The starting design was a 70-residue minibinder of three helices, set against a winged helix-turn-helix transcriptional regulator from an Anaerolineae bacterium. All structures here were modelled, and every effect on binding should be read as a prediction drawn from them, not a measurement.

Target sequence: MEDLSHSDAERQADIFSVLSNPKRILILRALAEGELSVGDVAQMVDISMQNASHHLRLMKDKGILIRHRKGQSIFYQIAAPEIVAGILEMDPDPAELKDE

Starting design: SAEERAFRRAAKGFGEYNAKKAKGDPELLKEYRKEMKEEGKKAAKKKKNPEKFEKIFDEGFDEMFKKYSQ

Backbone model:
């Protein structure tokens, strides 16, 4: 029998802490259409490669993303789409959050 | 601020998710709300203004939790 109360709440807390950040919400939206390389994310979110790599690694470590290699490049994609769907669809455009 | 808006957006998303997950079961609704309020408080404690961020969590979570619990 699956224990949904404490295990799921702890997983949600990890995801919440990661996604209560403006840049990581933008990264998540960029990945909504499919996998992207670190360079693609950096370009789409307008942050440095180093900054993008840091965010993507953190999101992967918390189970939000998975990482895999295709040839010489590292790609990231959303690993838990059902839990983040409400965040992505709730407000029209989180890109307006980046300059506060 | 952008940080406040991101915190609120995340709280709203989890309010919706948890309300839908309960599928109208009053026991699950009560349990999920309690658990997520505790996690929201923990997250708020990491902020410079914990009381403000706890209020942001409570407002955002409950707004969507109530909307999708009915």
């Amino acid at each position: 029998m699956e224990d949904l109360s404490h295990s799921d709440a702890e997983r949600q807390a990890d995801i919440f802490s990661v996604l209560s950040n403006p840049k990581r919400i933008l990264i998540l939206r960029a990945l909504a259409e499919g996998e992207l390389s670190v360079g693609d994310v950096a370009q789409m979110v307008d942050i440095s490669m180093q900054n993008a790599s840091h965010h993507l690694r953190l999101m992967k470590d918390k189970g939000i993303l998975i990482r895999h290699r295709k040839g010489q490049s590292i790609f990231y994609q959303i690993a838990a789409p059902e839990i983040v769907a409400g965040i992505l669809e709730m407000d029209p455009d989180p890109a307006e959050l980046k300059d506060e | 601020s952008a940080e406040e808006r991101a915190f609120r957006r995340a709280a709203k998303g989890f309010g919706e998710y948890n309300a839908k997950k309960a599928k109208g079961d009053p026991e699950l609704l009560k349990e999920y709300r309690k658990e997520m309020k505790e996690e929201g408080k923990k997250a708020a404690k990491k902020k410079k203004n914990p009381e403000k961020f706890e209020k942001i969590f409570d407002e955002g979570f409950d707004e969507m939790f109530k909307k999708y619990s009915q």

The binder's first helix made most of the interface. Its Ala2 and Ala6 lay against the target's Pro22, its Phe7 and Ala10 against Phe16 and Ser20, and its Phe14 among Gln12, Ile15, Phe16 and Ile83. Further along, binder Asn18 hydrogen-bonded to target Gln12, and binder Lys21 formed a salt bridge with target Asp8. The second and third helices added contacts to the target's Ala9, Gln12, Ala13 and Phe16. Each trial altered the best design so far, here called the template.

The first trial, F7Y+A10Q, changed two binder residues that rested on the target's Phe16 and Ser20. The pair was predicted to be severely damaging, and the starting design remained the template. The variant could not be placed on the target with confidence. Added bulk and polarity may not suit this closely packed patch, although the two substitutions could not be judged separately.

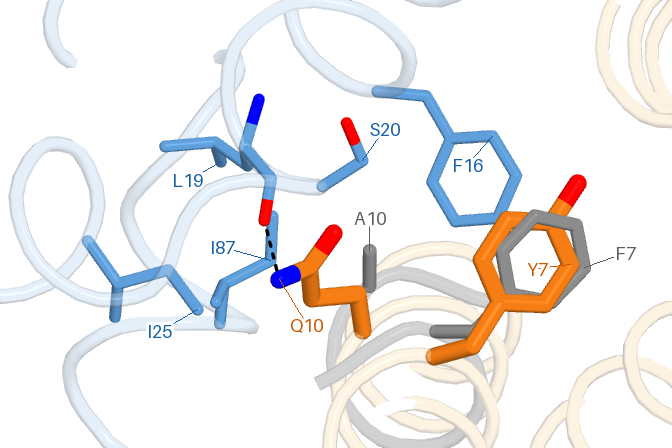
F7Y+A10Q near the target's Phe16, Leu19 and Ser20, with old side chains in gray, new ones in orange and target residues in blue. Only one of the repeated predictions is pictured each time, with dashes for its possible hydrogen bonds; only those that persist from model to model count as bonds in the text.

E16I replaced a binder glutamate that only grazed the target's Gly86. The variant was a better predicted binder and became the template. Ile16 packed against Gly86, and binder Lys20 gained a salt bridge to target Glu89. Glycine leaves the helix backbone exposed, and a branched hydrophobic side chain probably covered it better than an acid, while also removing a negative charge near Glu89.

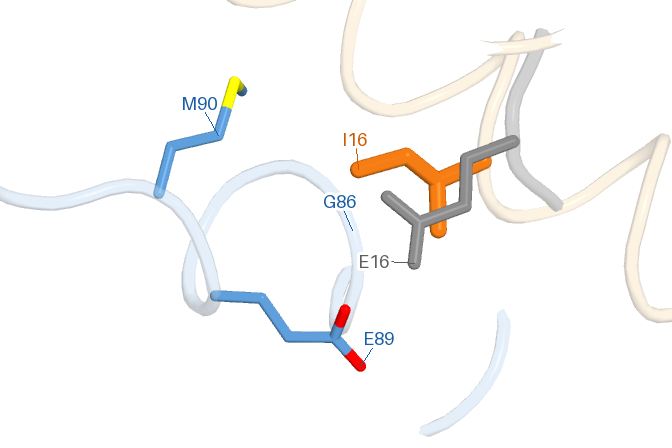
E16I with the target's Gly86, Glu89 and Met90.

In A2E, the binder alanine touching the target's Pro22 and Asp99 became a glutamate. The modelled interaction got weaker, so the alanine stayed. Glu2 still met Pro22 but no longer Asp99. The target's C-terminal tail is rich in acidic residues, and another negative charge at this spot may have been unwelcome.

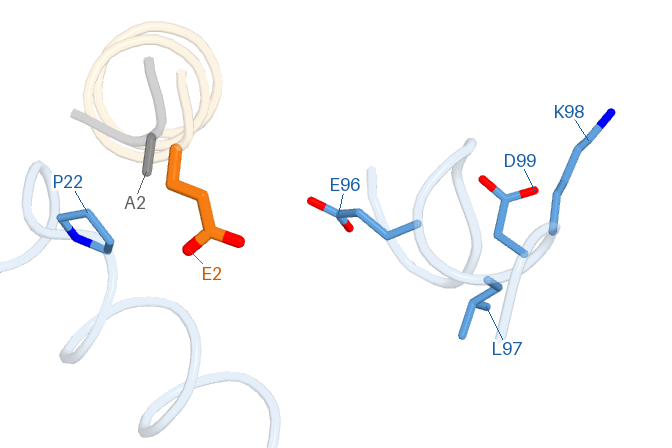
A2E beside the target's Pro22 and its tail from Glu96 to Asp99.

R5E reversed the charge of binder Arg5, which had lain along that tail, packing on Ala95 and Glu96 and hydrogen-bonding to their backbone and that of Lys98. The predicted effect was strongly positive, and Glu5 was carried forward. It packed on the target's Glu96 and Leu97. Meanwhile binder Arg9 left Ile25, Ile87 and the like-charged Arg29, and instead touched Leu97 and hydrogen-bonded to the backbone of Asp93. Charge pairing by Glu5 does not explain the gain, since it sat close to the acidic Glu96. More plausibly, losing Arg5 let the tail and Arg9 settle into a better arrangement.

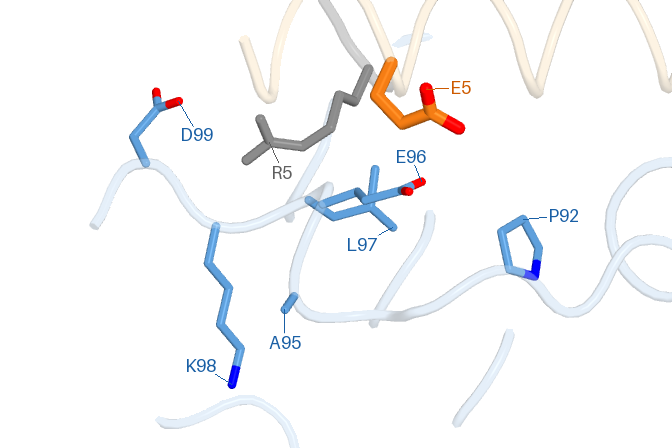
R5E with the target's Pro92 and Ala95 to Asp99.

K20L put leucine in place of the binder lysine paired with the target's Glu89. This gave a much poorer predicted binder and was not kept. Leu20 found no stable partner, and binder Glu5 also lost its contact with target Leu97. The position appeared to contribute through charge, with no hydrophobic surface available to compensate.

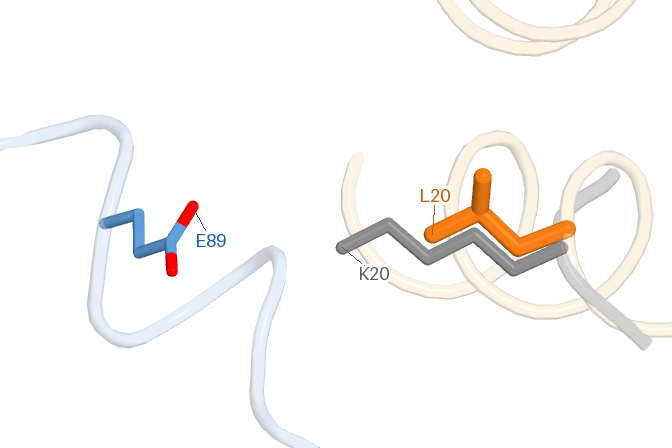
K20L and the target's Glu89.

E5V+G13Y changed binder Glu5, which lay on the target's Glu96 and Leu97, together with Gly13, which only skimmed Gly86, Ile87 and Met90. The modelled interaction became far weaker, leaving the template as it was. Val5 touched the target's Pro92 and Leu97, and Tyr13 reached Leu19, Ile83, Ile87 and Met90. However, binder Arg9 lost Asp93 and Leu97, and binder Phe14 lost Ile83. The large ring may have displaced its neighbours, though the valine could share the responsibility.

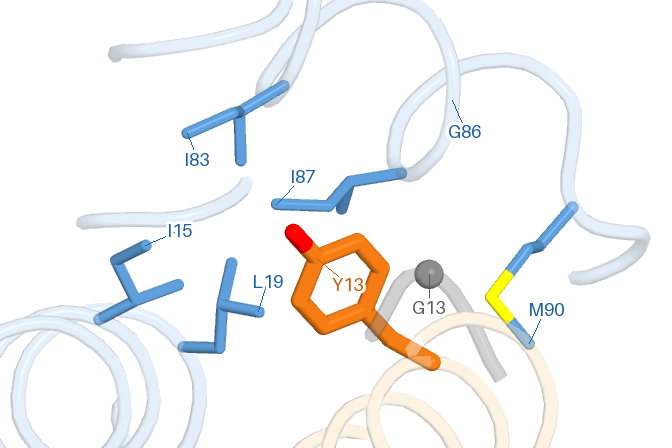
G13Y among the target's Leu19, Ile83, Gly86, Ile87 and Met90.

G13M altered the same lightly touching binder glycine on its own. It was predicted to be very harmful, and Gly13 was retained. Met13 packed on the target's Ile87, Leu88, Met90 and Asp91, and binder Ala10 and Phe14 now met Leu19, but binder Ala2 came away from Pro22 and Leu97. As with tyrosine, new local contacts came with losses elsewhere. This suggested that the absence of a side chain at position 13 let the first helix sit properly along its length.

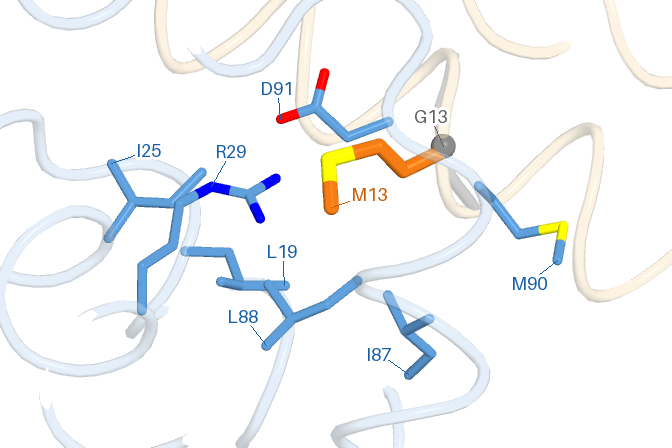
G13M with the target's Leu19, Ile87, Leu88, Met90 and Asp91, the old binder laid onto the new pose.

In the binder's second helix, E31P replaced a glutamate that hydrogen-bonded to the target's Ser5. The predicted effect was negative, and the substitution was dropped. Pro31 hardly reached Ser5, and binder Glu5 lost target Leu97. Proline's side chain cannot make that hydrogen bond, and lacking a backbone NH it may also have disturbed the helix.

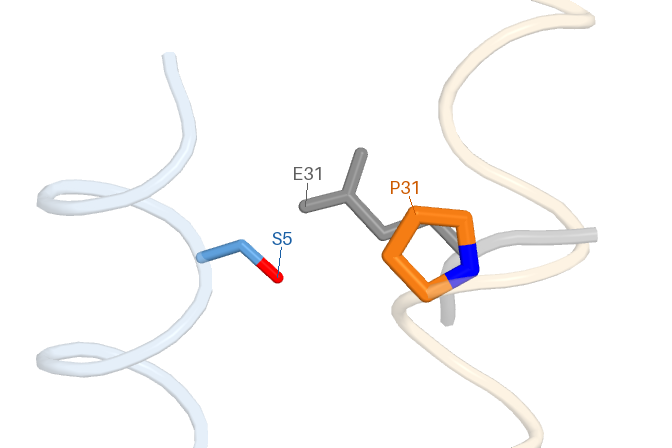
E31P next to the target's Ser5.

E39N+F57Q involved binder Glu39, which sat on the target's Ala13, and binder Phe57, which sat on Phe16. The result was a far poorer predicted binder, and neither change was adopted. Both new residues kept the same partners, while binder Met36 shifted from target Gln12 to Phe16. Exchanging an aromatic ring for a polar amide beside Phe16 was a plausible cause, but the trial did not isolate it.

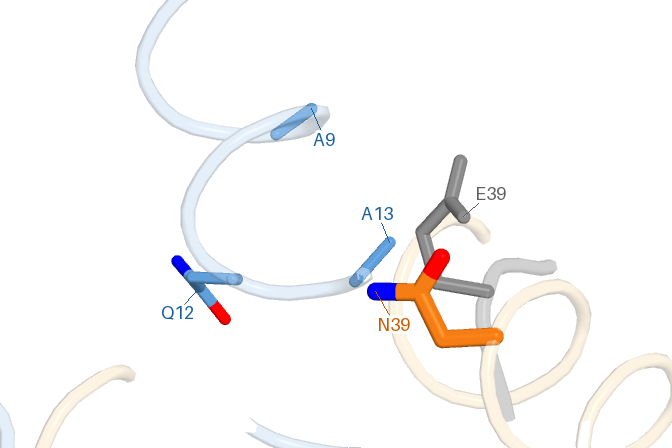
E39N with the target's Ala9, Gln12 and Ala13.

S1R+M64V changed two binder residues at the margin of the interface: Ser1 brushed the target's Glu96 and Asp99, and Met64 brushed Met90. Together they were predicted to be highly damaging, so the template stood. Arg1 made only a glancing contact with Glu96, and Val64 made none that lasted. These small differences did not account for so large an effect. Valine is less favourable in a helix than methionine and may have unsettled the binder itself.

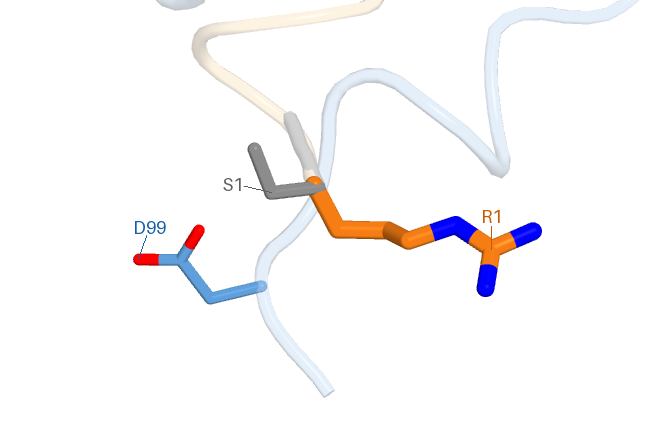
S1R near the target's Asp99.

K21N exchanged the binder lysine that bridged to the target's Asp8 for asparagine. The predicted effect was sharply negative, and Lys21 was kept. The model no longer yielded a reliable binding arrangement. Asparagine is shorter and uncharged, so the result suggested that the salt bridge helped anchor this end of the first helix.

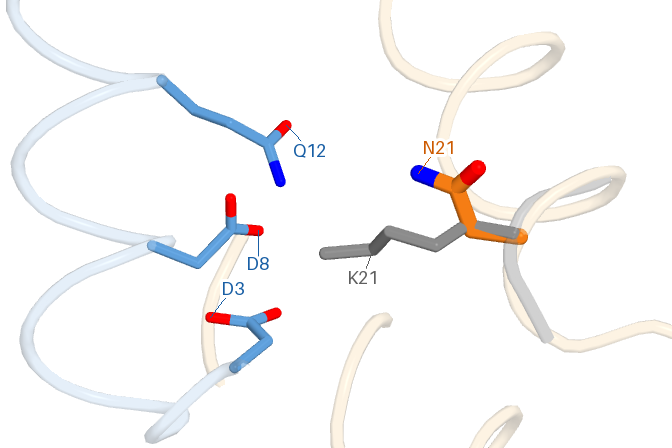
K21N with the target's Asp3, Asp8 and Gln12, the variant laid onto the earlier design's pose.

K20E returned to the binder lysine facing the target's Glu89, this time reversing its charge. The modelled interaction weakened, and the template was unchanged. Glu20 held no lasting contact, and binder Glu31 and Glu35 came close to the like-charged target Asp3. Both replacements of Lys20 thus lost the salt bridge and fared worse, although the contacts did not make clear why glutamate cost less than leucine.

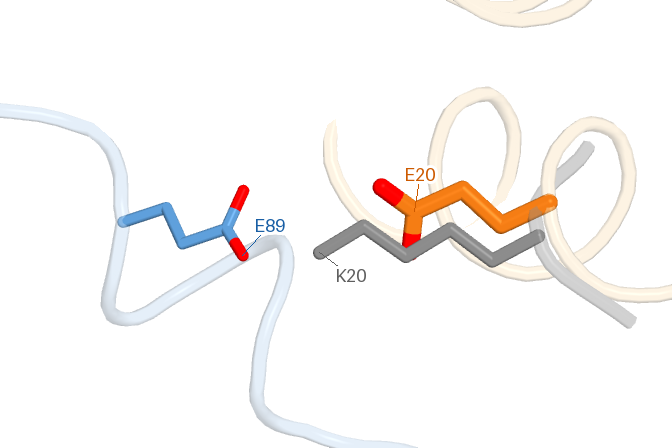
K20E and the target's Glu89.

R9M replaced binder Arg9, which in the template packed on the target's Pro92 and Leu97, hydrogen-bonded to the backbone of Asp93 and formed a salt bridge with Glu96. The substitution was predicted to be tolerated, with essentially no change, and was not carried forward. Met9 gave up the polar interactions but kept Pro92 and Leu97 and added Ile25. Hydrophobic packing apparently made up for what the charged group had supplied.

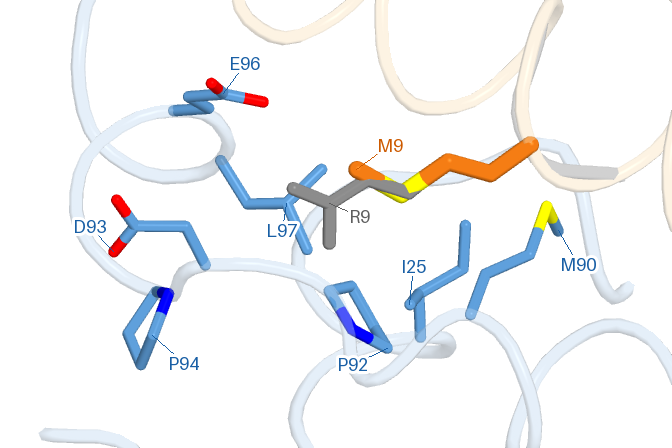
R9M with the target's Ile25, Pro92, Asp93, Glu96 and Leu97.

R9I+E39V changed that same arginine along with binder Glu39, which rested on the target's Ala13. The combination was predicted to be advantageous and became the new template. Ile9 sat among the target's Ile25, Met90, Pro92 and Leu97, while Val39 stayed on Ala13. Both sites offered nonpolar surface, which may have suited compact hydrophobic side chains better than long charged ones. Neither substitution was tested alone, so the gain belonged to the pair.

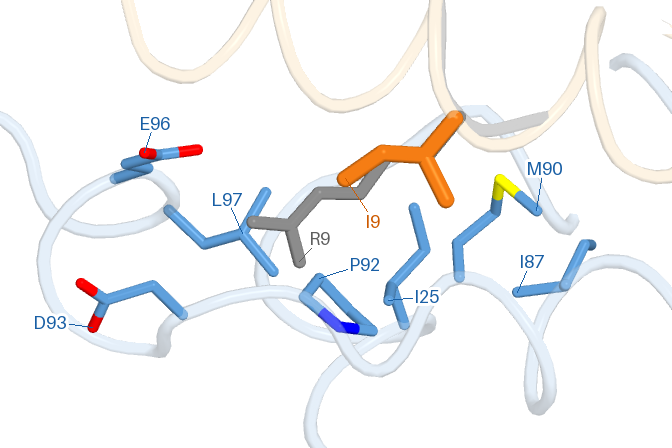
R9I among the target's Ile25, Met90, Pro92 and Leu97.

A2W+V39W introduced tryptophan at two binder positions. Ala2 had packed on the target's Pro22 and Leu97, with a backbone hydrogen bond to Asp99, and Val39 had packed on Ala13. The modelled interaction got much weaker, and both smaller residues were retained. Trp2 touched Pro22, Leu97 and Asp99 but lacked the hydrogen bond, and Trp39 still met only Ala13. The rings found no new partners, and one or both were probably too bulky for their sites.

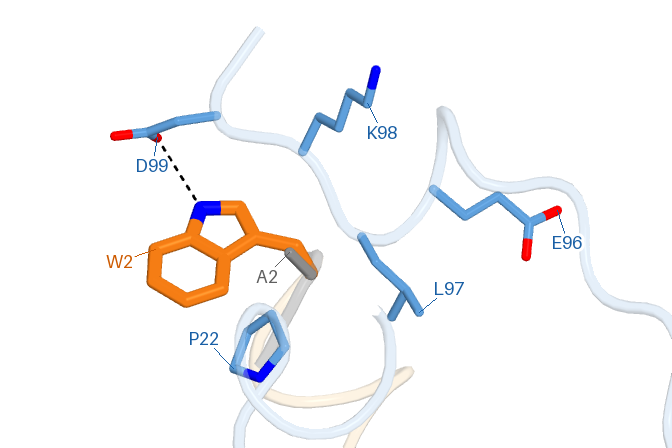
A2W beside the target's Pro22, Leu97 and Asp99.

E5Y+I9M altered binder Glu5, which touched the target's Leu97 near Glu96, and binder Ile9, which lay among Ile25, Met90, Pro92 and Leu97. The pair was predicted to be harmless but offered no clear gain, so the template was kept. Tyr5 spread over Pro92, Glu96 and Leu97 and hydrogen-bonded to the backbone of Asp93, whereas Met9 retained only Pro92. The gain at one position may have offset the loss at the other.

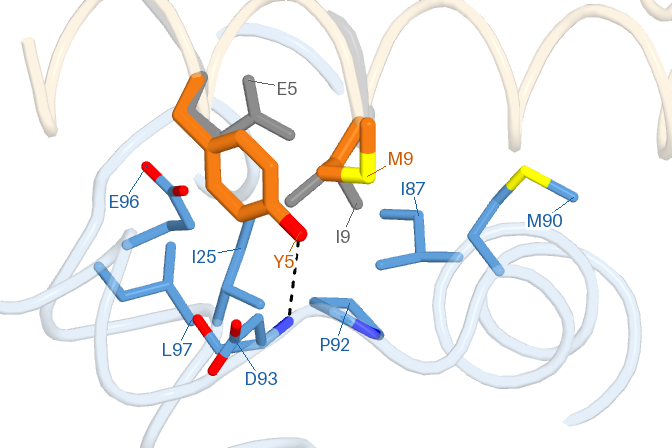
E5Y+I9M with the target's Ile25, Met90, Pro92, Asp93, Glu96 and Leu97.

K23L+F57L combined a change at binder Lys23, a loop residue without any persistent target contact, with one at binder Phe57, which packed on the target's Phe16. The predicted effect was strongly negative, and the variant was set aside. No trustworthy placement on the target emerged. Both trials that removed Phe57 fared badly, consistent with a role for its ring against Phe16 or in the binder's core, but each also carried a second substitution.

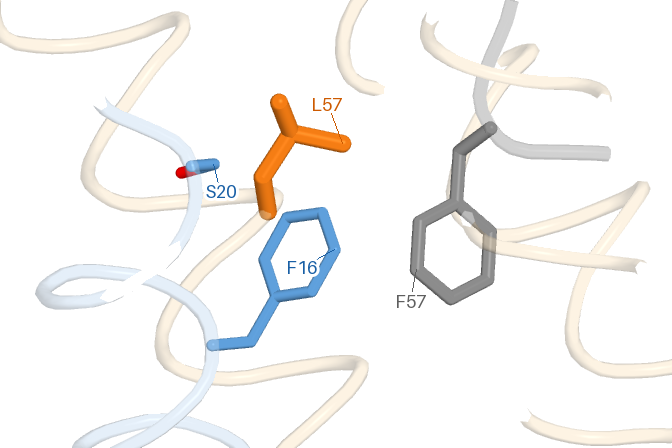
F57L with the target's Phe16 and Ser20, the variant laid onto the earlier design's pose.

The best design overall carried R5E+R9I+E16I+E39V. It was a far better predicted binder than the starting design, and its interface was modelled with confidence.

Final design: SAEEEAFRIAAKGFGIYNAKKAKGDPELLKEYRKEMKEVGKKAAKKKKNPEKFEKIFDEGFDEMFKKYSQ

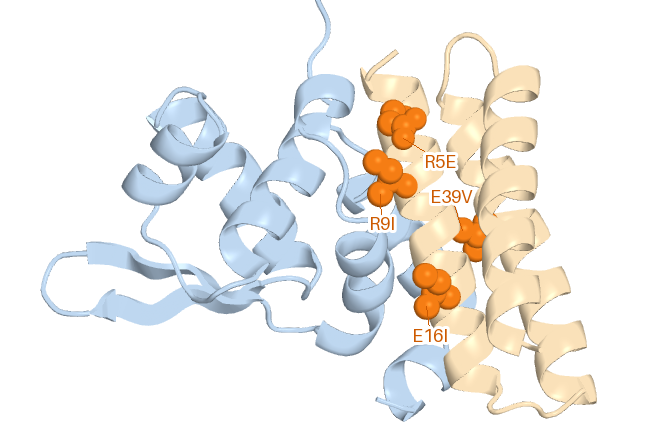
The whole final complex, with the target in pale blue, the binder in pale orange and the side chains that differ from the start as orange spheres.

The predictions favoured a binder whose first helix lay close against the target's hydrophobic surface. Around target Phe16, they supported keeping the binder's aromatic Phe7, Phe14 and Phe57 and its small Ala10, though Phe14 was never varied and the others only in pairs. They also favoured glycine at binder position 13, alanine at 2, and isoleucine at 16 over target Gly86. Isoleucine at 9, facing the target's Ile25, Met90, Pro92 and Leu97, was favoured jointly with valine at 39, facing Ala13. At binder position 5, glutamate was much preferred to arginine despite the acidic tail, and tyrosine was tolerated alongside Met9.

Among polar contacts, the predictions favoured binder lysines at 20 and 21, paired with the target's Glu89 and Asp8, and a glutamate at 31 within reach of Ser5. They argued against removing either lysine, filling the space at position 13, or placing an acid at 2 or a proline at 31. On the weaker evidence of paired substitutions, they also argued against polar replacements around target Phe16 and tryptophans at binder positions 2 and 39.